The target is a bacterial GIY-YIG domain-containing protein, or possibly one domain of it. The site on it combines a helical face with neighbouring strands and loops, and the binder is a nanobody.

Target sequence: MPDKNWSSYLLKCSDGSLYCGVTKNMENRLIKHNEGTASKDTRSRLPVKLAAIKGDFTKREAFHLEYQIKNTPTHKKIATLNDWKPEN

Starting nanobody: QVQLVESGGGLVQVGGSLRLSCVVSGSGSSAYLMGWYRQAPGKRREMVADIKGVGYTRYAGSVKGRFTISRDNAKKTSYLQMNNVKPEDTGVYYCRLLYSRPYWGQGTQVTVSS

The two are predicted to dock like this:
């Protein structure tokens, strides 16, 4: 079986927007976001707070969920993450 | 503003069970990455268990199969059920919440006696 050590996550940014990403280590990633070294998008909208997370997934599953969330209206993103189920 | 309060620590006999609780206050977040860490005398704090979302859990190898992390979202509470405890489980147990940054509780002492 492929390794299942990835998570898909949503951050609430200072302007109220939601940022979606994937990571193998949520604490390190959150620190990098709030230090301004993770993403141009979040760097301009600090501080960020963890709003939702789901894992542990394979890399493919986490990126698939990220893609779906990015193509989902903002008000549905958290529900989409929480309801998502990996393939059997 | 965010506060975590651990409870349920104490003295437990080898092979016994104990349930730790951690109540979160001051958080408005729906983020649910909570965990338990422990620190034995003279050692660094180490991860014991964490929980992501709706029951995705991870455990340190030394506790896998013996400890269970769970959460009650309505009560903003995380639980660590400790079964078949060993002397090596003795230490101060800390609750952790990842929200805007890591937040820590004050710790609760667990002492495993022969």
């Amino acid at each position: 079986m492929p390794d299942k050590n990835w998570s898909s996550y949503l951050l609430k940014c200072s302007d109220g927007s939601l940022y979606c990403g994937v990571t193998k280590n949520m604490e390190n990633r959150l620190i990098k976001h709030n230090e301004g070294t993770a993403s141009k998008d979040t760097r301009s909208r600090l501080p960020v707070k963890l709003a939702a997370i789901k894992g542990d997934f394979t890399k493919r599953e986490a990126f698939h969920l990220e893609y779906q969330i990015k193509n989902t209206p903002t008000h549905k993103k958290i529900a989409t993450l929480n309801d998502w189920k990996p393939e059997n | 503003q965010v506060q975590l309060v651990e409870s349920g620590g104490g003295l437990v006999q080898v092979g016994g069970s104990l349930r730790l609780s951690c109540v979160v206050s001051g958080s408005g977040s729906s983020a649910y990455l909570m965990g338990w860490y422990r620190q034995a005398p003279g050692k660094r704090r180490e991860m014991v268990a964490d929980i992501k979302g709706v029951g995705y859990t991870r455990y340190a190898g030394s506790v896998k199969g013996r400890f269970t992390i769970s959460r009650d979202n309505a009560k903003k509470t995380s639980y660590l059920q400790m079964n078949n405890v060993k002397p090596e489980d003795t230490g101060v147990y800390y609750c952790r919440l990842l929200y805007s940054r890591p937040y820590w509780g004050q710790g609760t002492q667990v002492t495993v006696s022969s």

Every structure and every verdict on binding here comes from computation, not experiment. Residues are numbered sequentially along each chain, not by an antibody scheme.

At the start, the nanobody's CDR3 loop meets the target's helical residues Met26, Glu27, Leu30 and Asn34 and its strand at Lys49 and Leu50. CDR1 touches target Met26, Ala51 and Ile53, while CDR2 reaches target Ser7 and the stretch from Ile53 to Phe57. Each mutant is made from and compared with the current lead, initially this nanobody.

What happens with Y99I, in CDR3? The mutant ranks worse. Binder Tyr99 rests against target Lys49 and shares a backbone hydrogen bond with target Leu50, whereas with isoleucine the nanobody has no reliable placement. Isoleucine has the same backbone groups, so the cost may lie in side-chain packing or loop shape in this version of the nanobody.

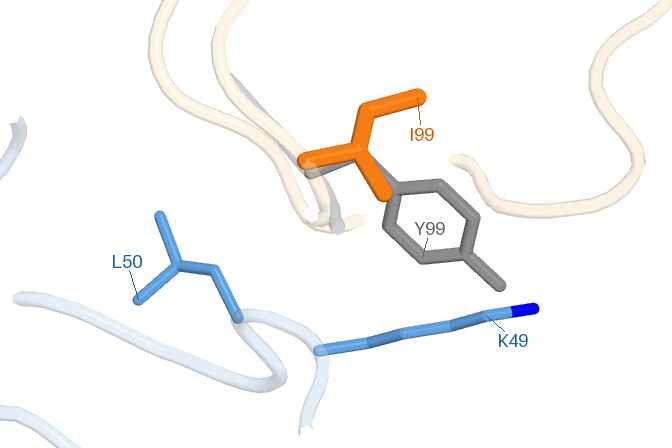
Y99I beside target Lys49 and Leu50, with the old side chain in gray, the new one in orange and target residues in blue. Here and below, any dashes link polar atoms that lie close in one sampled model; some don't hold up in repeat predictions, and the text doesn't count them.

How does R101M fare, further along the same loop? Predicted binding is far weaker. Binder Arg101 only grazes target Leu30, yet exchanging its charged side chain for a nonpolar one leaves the complex uncertain. So light a contact does not explain so large a loss.

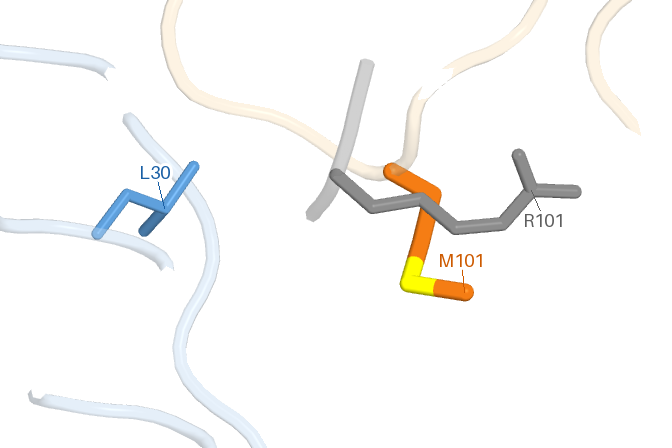
R101M near target Leu30, with the mutant laid onto the earlier design's pose.

What do S30A/A31R/L33V/Y99K do together? This mutant ranks far lower and has no dependable binding position. In the current lead, Ser30 brushes target Ala51, Ala31 sits against it, Leu33 covers target Met26 and Ile53, and Tyr99 lies along target Lys49. Arginine may crowd position 31, valine shortens a hydrophobic contact, and the new lysine could repel the target's, but these effects cannot be separated.

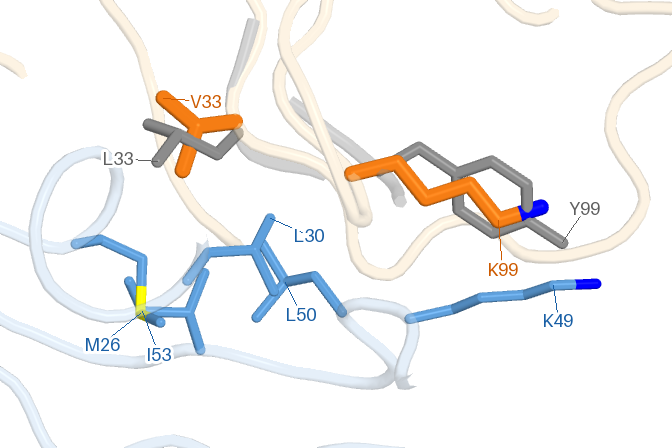
Y99K and L33V overlaid on the earlier pose, with target Met26, Leu30, Lys49, Leu50 and Ile53.

Where does Y99F, which removes a hydroxyl group, rank? It ranks far worse. Phenylalanine keeps the ring that lay against target Lys49, but the complex can no longer be modelled with confidence. The hydroxyl has no evident hydrogen-bond partner on the target at this stage, and the contacts do not explain why phenylalanine does worse than isoleucine.

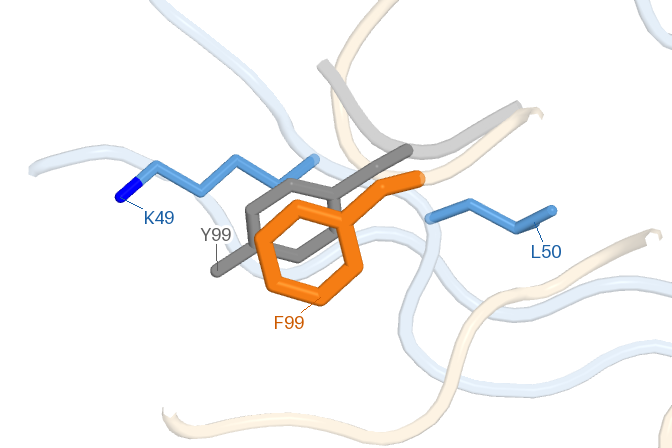
Y99F superimposed on the earlier pose, next to target Lys49 and Leu50.

What is the effect of Y32L/R58K/S100Y/R101K? The mutant is expected to be a stronger binder and becomes the current lead. Binder Tyr100 keeps the backbone hydrogen bond that serine made to target Asn34 and adds packing against target Pro47, Val48 and Lys49, a surface that a broad ring can cover and serine cannot. In CDR2, Lys58 forms a salt bridge with target Asp56, where arginine had no steady contact.

Binder position 32 makes no lasting contact before or after, Lys101 skims target Leu30 as arginine did, and binder Lys52 loses its packing against target Ile53. The new ring and salt bridge are plausible sources of the gain, though neither is tested alone.

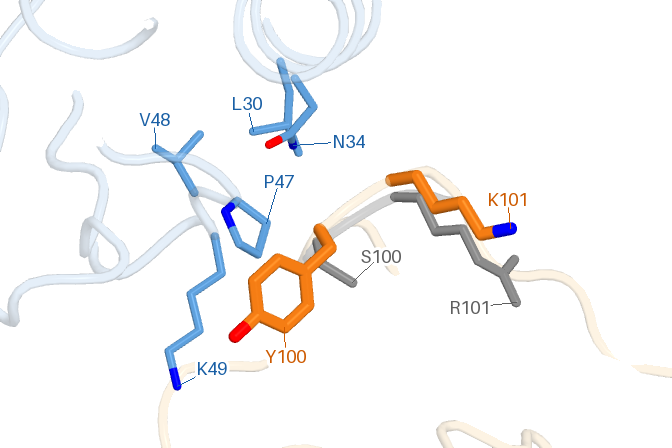
S100Y and R101K with target Leu30, Asn34, Pro47, Val48 and Lys49.

How does the new lead respond to R96Y/L98Y/Y99H/P102V? Its predicted binding becomes far weaker, and no clear arrangement emerges. These replacements disturb much of CDR3: Arg96 forms a salt bridge with target Glu27, Leu98 nestles against target Met26, Glu27 and Leu30, and Pro102 touches target Glu27 and Ile31. Binder Tyr99 by now also hydrogen-bonds to target Lys49. Losing the charge pair and adding bulk against the helix could both contribute.

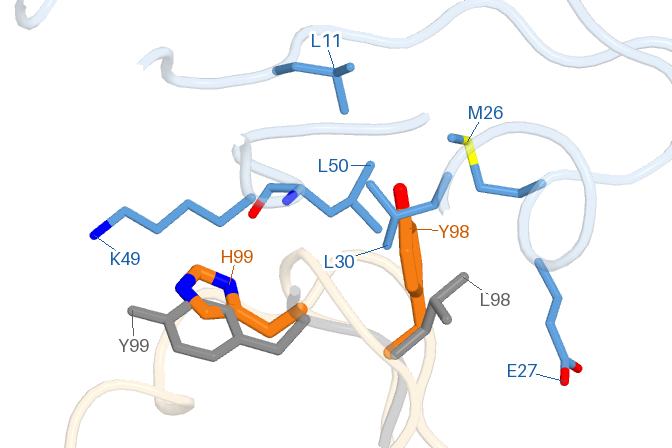
L98Y and Y99H laid onto the earlier pose, with target Leu11, Met26, Glu27, Leu30, Lys49 and Leu50.

What does S30I do in CDR1? It ranks higher and is carried forward. Neither serine nor isoleucine holds a steady contact with the target here. Elsewhere, binder Lys52 regains its packing against target Ile53, while binder Lys58 loses its salt bridge to target Asp56. A shift in how the loops sit is possible, but no direct contact accounts for the gain.

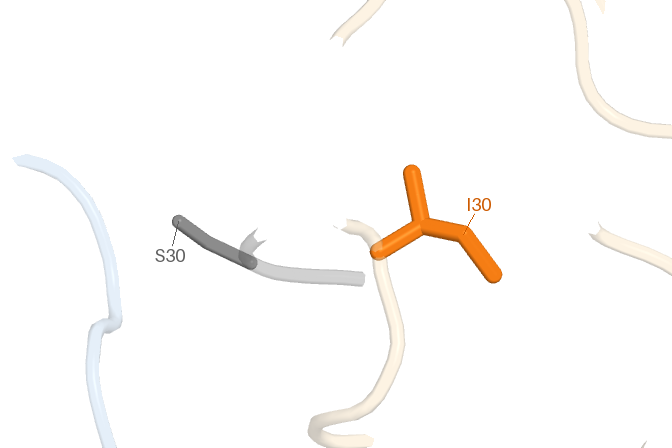
S30I, with the old binder laid onto the new pose and no target residue close enough to be drawn.

How does L98F compare with the current lead? It is expected to be a far weaker binder. Binder Leu98 fits against target Met26, Glu27 and Leu30, and with phenylalanine the docking becomes doubtful. Both side chains are hydrophobic, which suggests that size and shape matter here: a rigid, flat ring may not fit where a branched chain does.

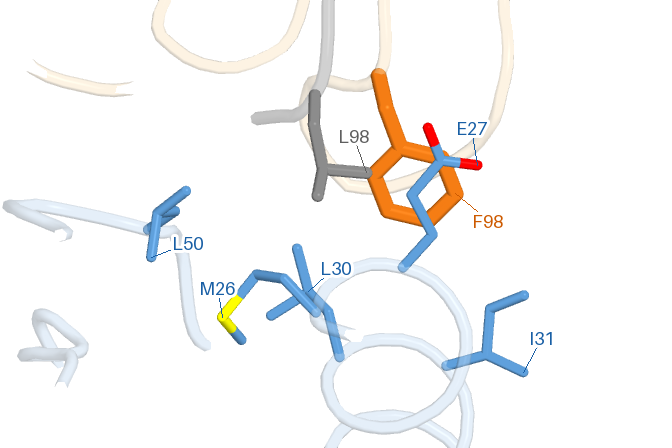
L98F among target Met26, Glu27, Leu30, Ile31 and Leu50.

And L33Y, in CDR1? Predicted binding is stronger, so the replacement stays. Binder Leu33 by this point touches only target Met26, whereas tyrosine reaches both Met26 and Ile53. Its longer, broader side chain seems suited to spanning these two hydrophobic residues, one on a helix and one on a strand. Binder Lys58 also recovers its salt bridge with target Asp56, and binder Pro102 gains contact with target Ile31.

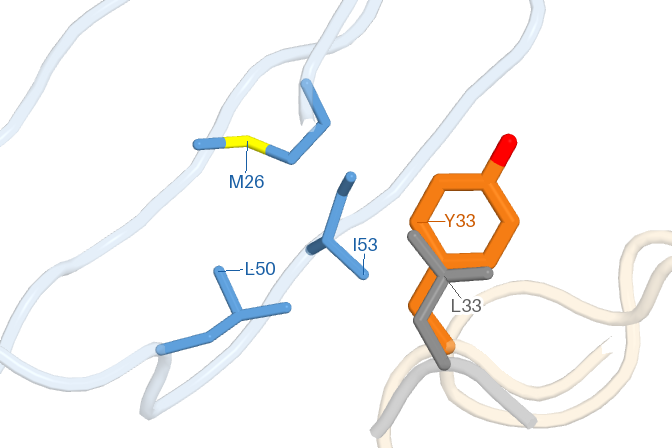
L33Y with target Met26, Leu50 and Ile53.

What follows from L98D? The mutant ranks far lower, without a trustworthy pose. In the current lead, Leu98 lies against target Met26 and Glu27. Aspartate would put a negative charge beside both a nonpolar methionine and an acidic glutamate, probably trading good packing for repulsion and the cost of shedding water.

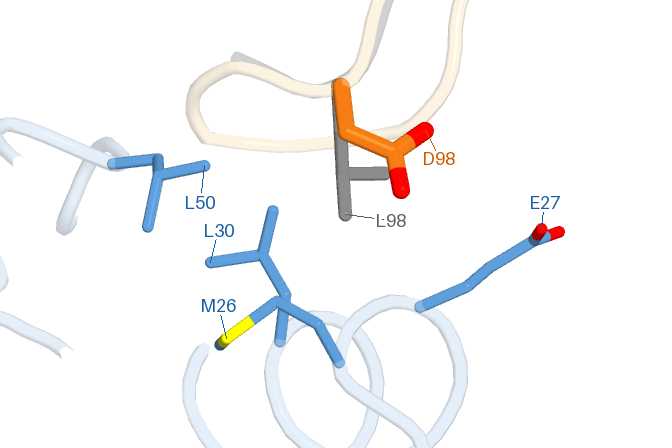
L98D overlaid on the earlier pose, with target Met26, Glu27, Leu30 and Leu50.

How does the pair Y56T/Y100L fare? It ranks far worse, and its position on the target is unresolved. Binder Tyr56 leans on target Gly55 and Asp56, while binder Tyr100 covers target Pro47, Val48 and Lys49. Leucine could in principle keep the backbone bond to target Asn34, so lost aromatic surface is a likelier cause, although it is unclear which ring matters more.

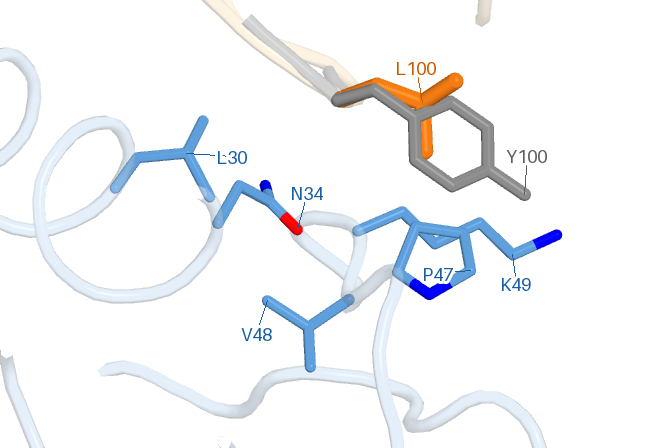
Y100L beside target Leu30, Asn34, Pro47, Val48 and Lys49.

What comes of L32P/Y56E/L98A/Y99P? Predicted binding is far weaker, with no convincing complex. Binder Leu32 has by now settled against target Leu50 and Ala51, and proline could distort its loop. Glutamate would bring a like charge near target Asp56, and alanine removes most of the side chain that meets target Met26 and Glu27. Proline at binder position 99 lacks an amide hydrogen and may disrupt backbone pairing with target Leu50. Any of these could be responsible.

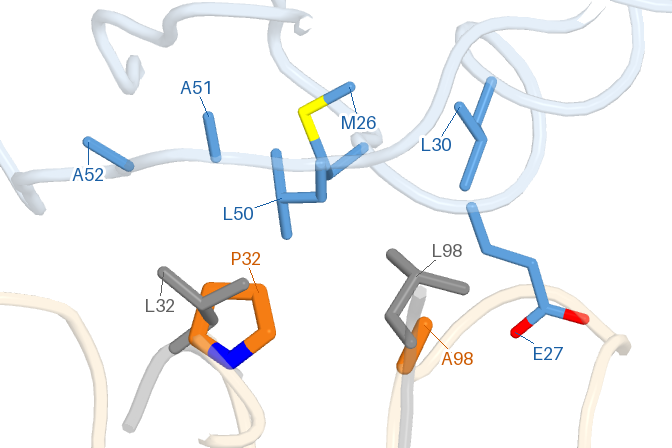
L32P and L98A superimposed on the earlier pose, with target Met26, Glu27, Leu30, Leu50, Ala51 and Ala52.

Where does A31L/Y99I stand? It ranks better and becomes the current lead. Binder Ile99 gives up tyrosine's hydrogen bond to target Lys49 but keeps the packing there, along with the backbone bond to target Leu50. Binder Leu31, like the alanine just before it, has no steady contact. Meanwhile, binder Tyr56 moves from target Gly55 and Asp56 to target Lys54, which it both lies against and hydrogen-bonds to.

Y99I alone ranks worse in the starting nanobody, so context appears to matter. The difference could come from Leu31, from the replacements adopted in between, or from both.

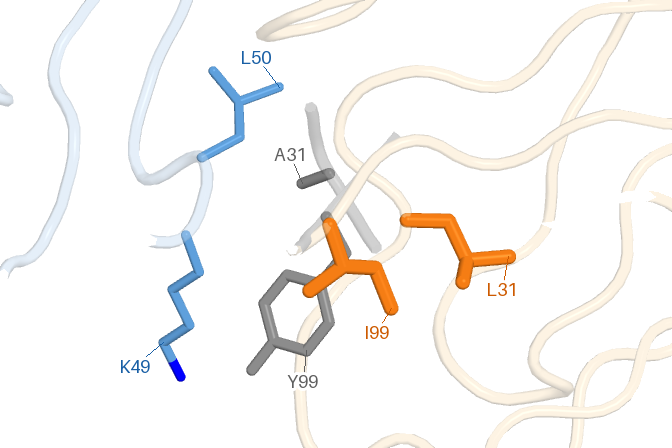
Y99I and A31L with target Lys49 and Leu50.

What about L98N/I99W? This mutant is expected to be a far weaker binder and cannot be placed reliably. Asparagine is close to leucine in size but offers a polar amide where leucine met target Met26 and Glu27. Tryptophan may be too bulky to lie along target Lys49 while the backbone pairs with target Leu50. Either replacement, or both, could cause the loss.

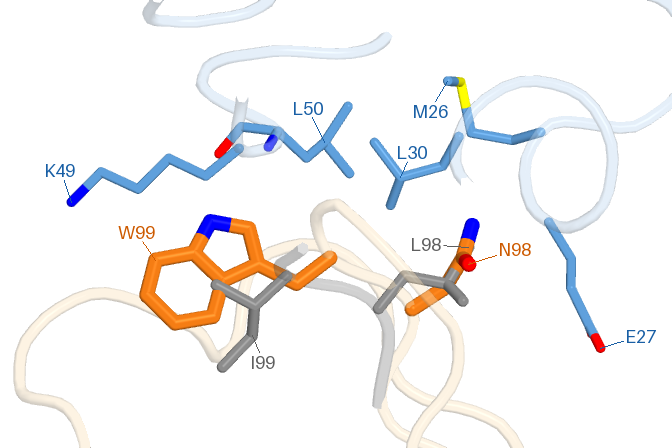
I99W and L98N laid onto the earlier pose, with target Met26, Glu27, Leu30, Lys49 and Leu50.

What does K52N do in CDR2? It ranks far lower, leaving the binding geometry in doubt. Binder Lys52 hydrogen-bonds to target Ser7, runs along target Ile53 and Gly55, and forms a salt bridge with target Asp56. Asparagine is neutral and shorter, so it cannot form the charge pair and probably lacks the reach for the rest.

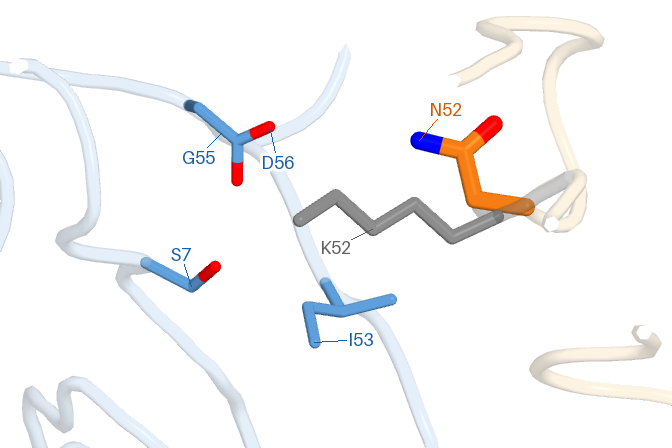
K52N overlaid on the earlier pose, with target Ser7, Ile53, Gly55 and Asp56.

How does P102R fare in CDR3? Predicted binding is far weaker. Binder Pro102 rests against target Glu27 and Ile31. Arginine keeps the first contact and adds a salt bridge there, but loses the second, while binder Ser29 gains a hydrogen bond to target Lys49. The new polar contacts apparently do not make up for proline's fit against the helix, or perhaps for the rigidity it lends the loop.

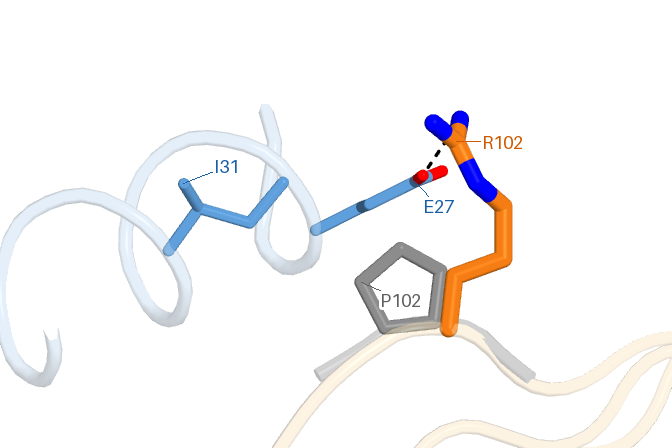
P102R beside target Glu27 and Ile31.

The best design overall is the lead produced by A31L/Y99I. It carries S30I/A31L/Y32L/L33Y/R58K/Y99I/S100Y/R101K, ranks far better than the starting nanobody, and has a confidently predicted interface.

Final nanobody: QVQLVESGGGLVQVGGSLRLSCVVSGSGSILLYMGWYRQAPGKRREMVADIKGVGYTKYAGSVKGRFTISRDNAKKTSYLQMNNVKPEDTGVYYCRLLIYKPYWGQGTQVTVSS

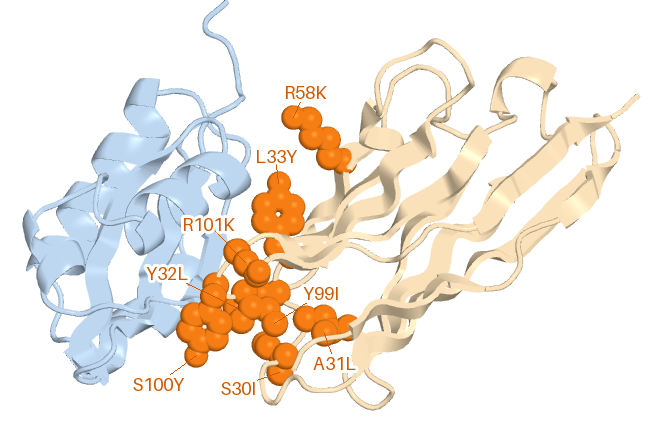
The whole final complex, with the target in pale blue, the binder in pale orange and the side chains that differ from the start as orange spheres.

Against the target's helical face, the predictions favor a close, largely nonpolar fit. Binder Leu98 meets target Met26 and Glu27, and Pro102 meets target Glu27 and Ile31, with Arg96 supplying a positive partner for that glutamate. They favor tyrosine where there is a wider surface to cover: binder Tyr33 across target Met26, Leu50 and Ile53, and, on evidence from combined replacements only, Tyr100 over target Pro47 to Lys49 and Tyr56 against target Lys54.

Near target Asp56 they favor long, positive side chains, above all binder Lys52, with Lys58 adding a less constant salt bridge. Backbone hydrogen bonds join binder positions 99 and 100 to target Leu50 and Asn34, and the preferred side chain at 99, tyrosine or isoleucine, appears to depend on context. Binder Leu32 adds nonpolar contact with target Leu50 and Ala51, and binder Val54 touches target Asn82. The nanobody's Ile30 and Leu31 accompany gains without steady contacts of their own.

The predictions argue against aromatic or acidic replacements for binder Leu98, and every combination that changes it also ranks far worse. They likewise disfavor asparagine at binder position 52, phenylalanine at 99, methionine at 101, and trading Pro102 for arginine, even though that creates a salt bridge.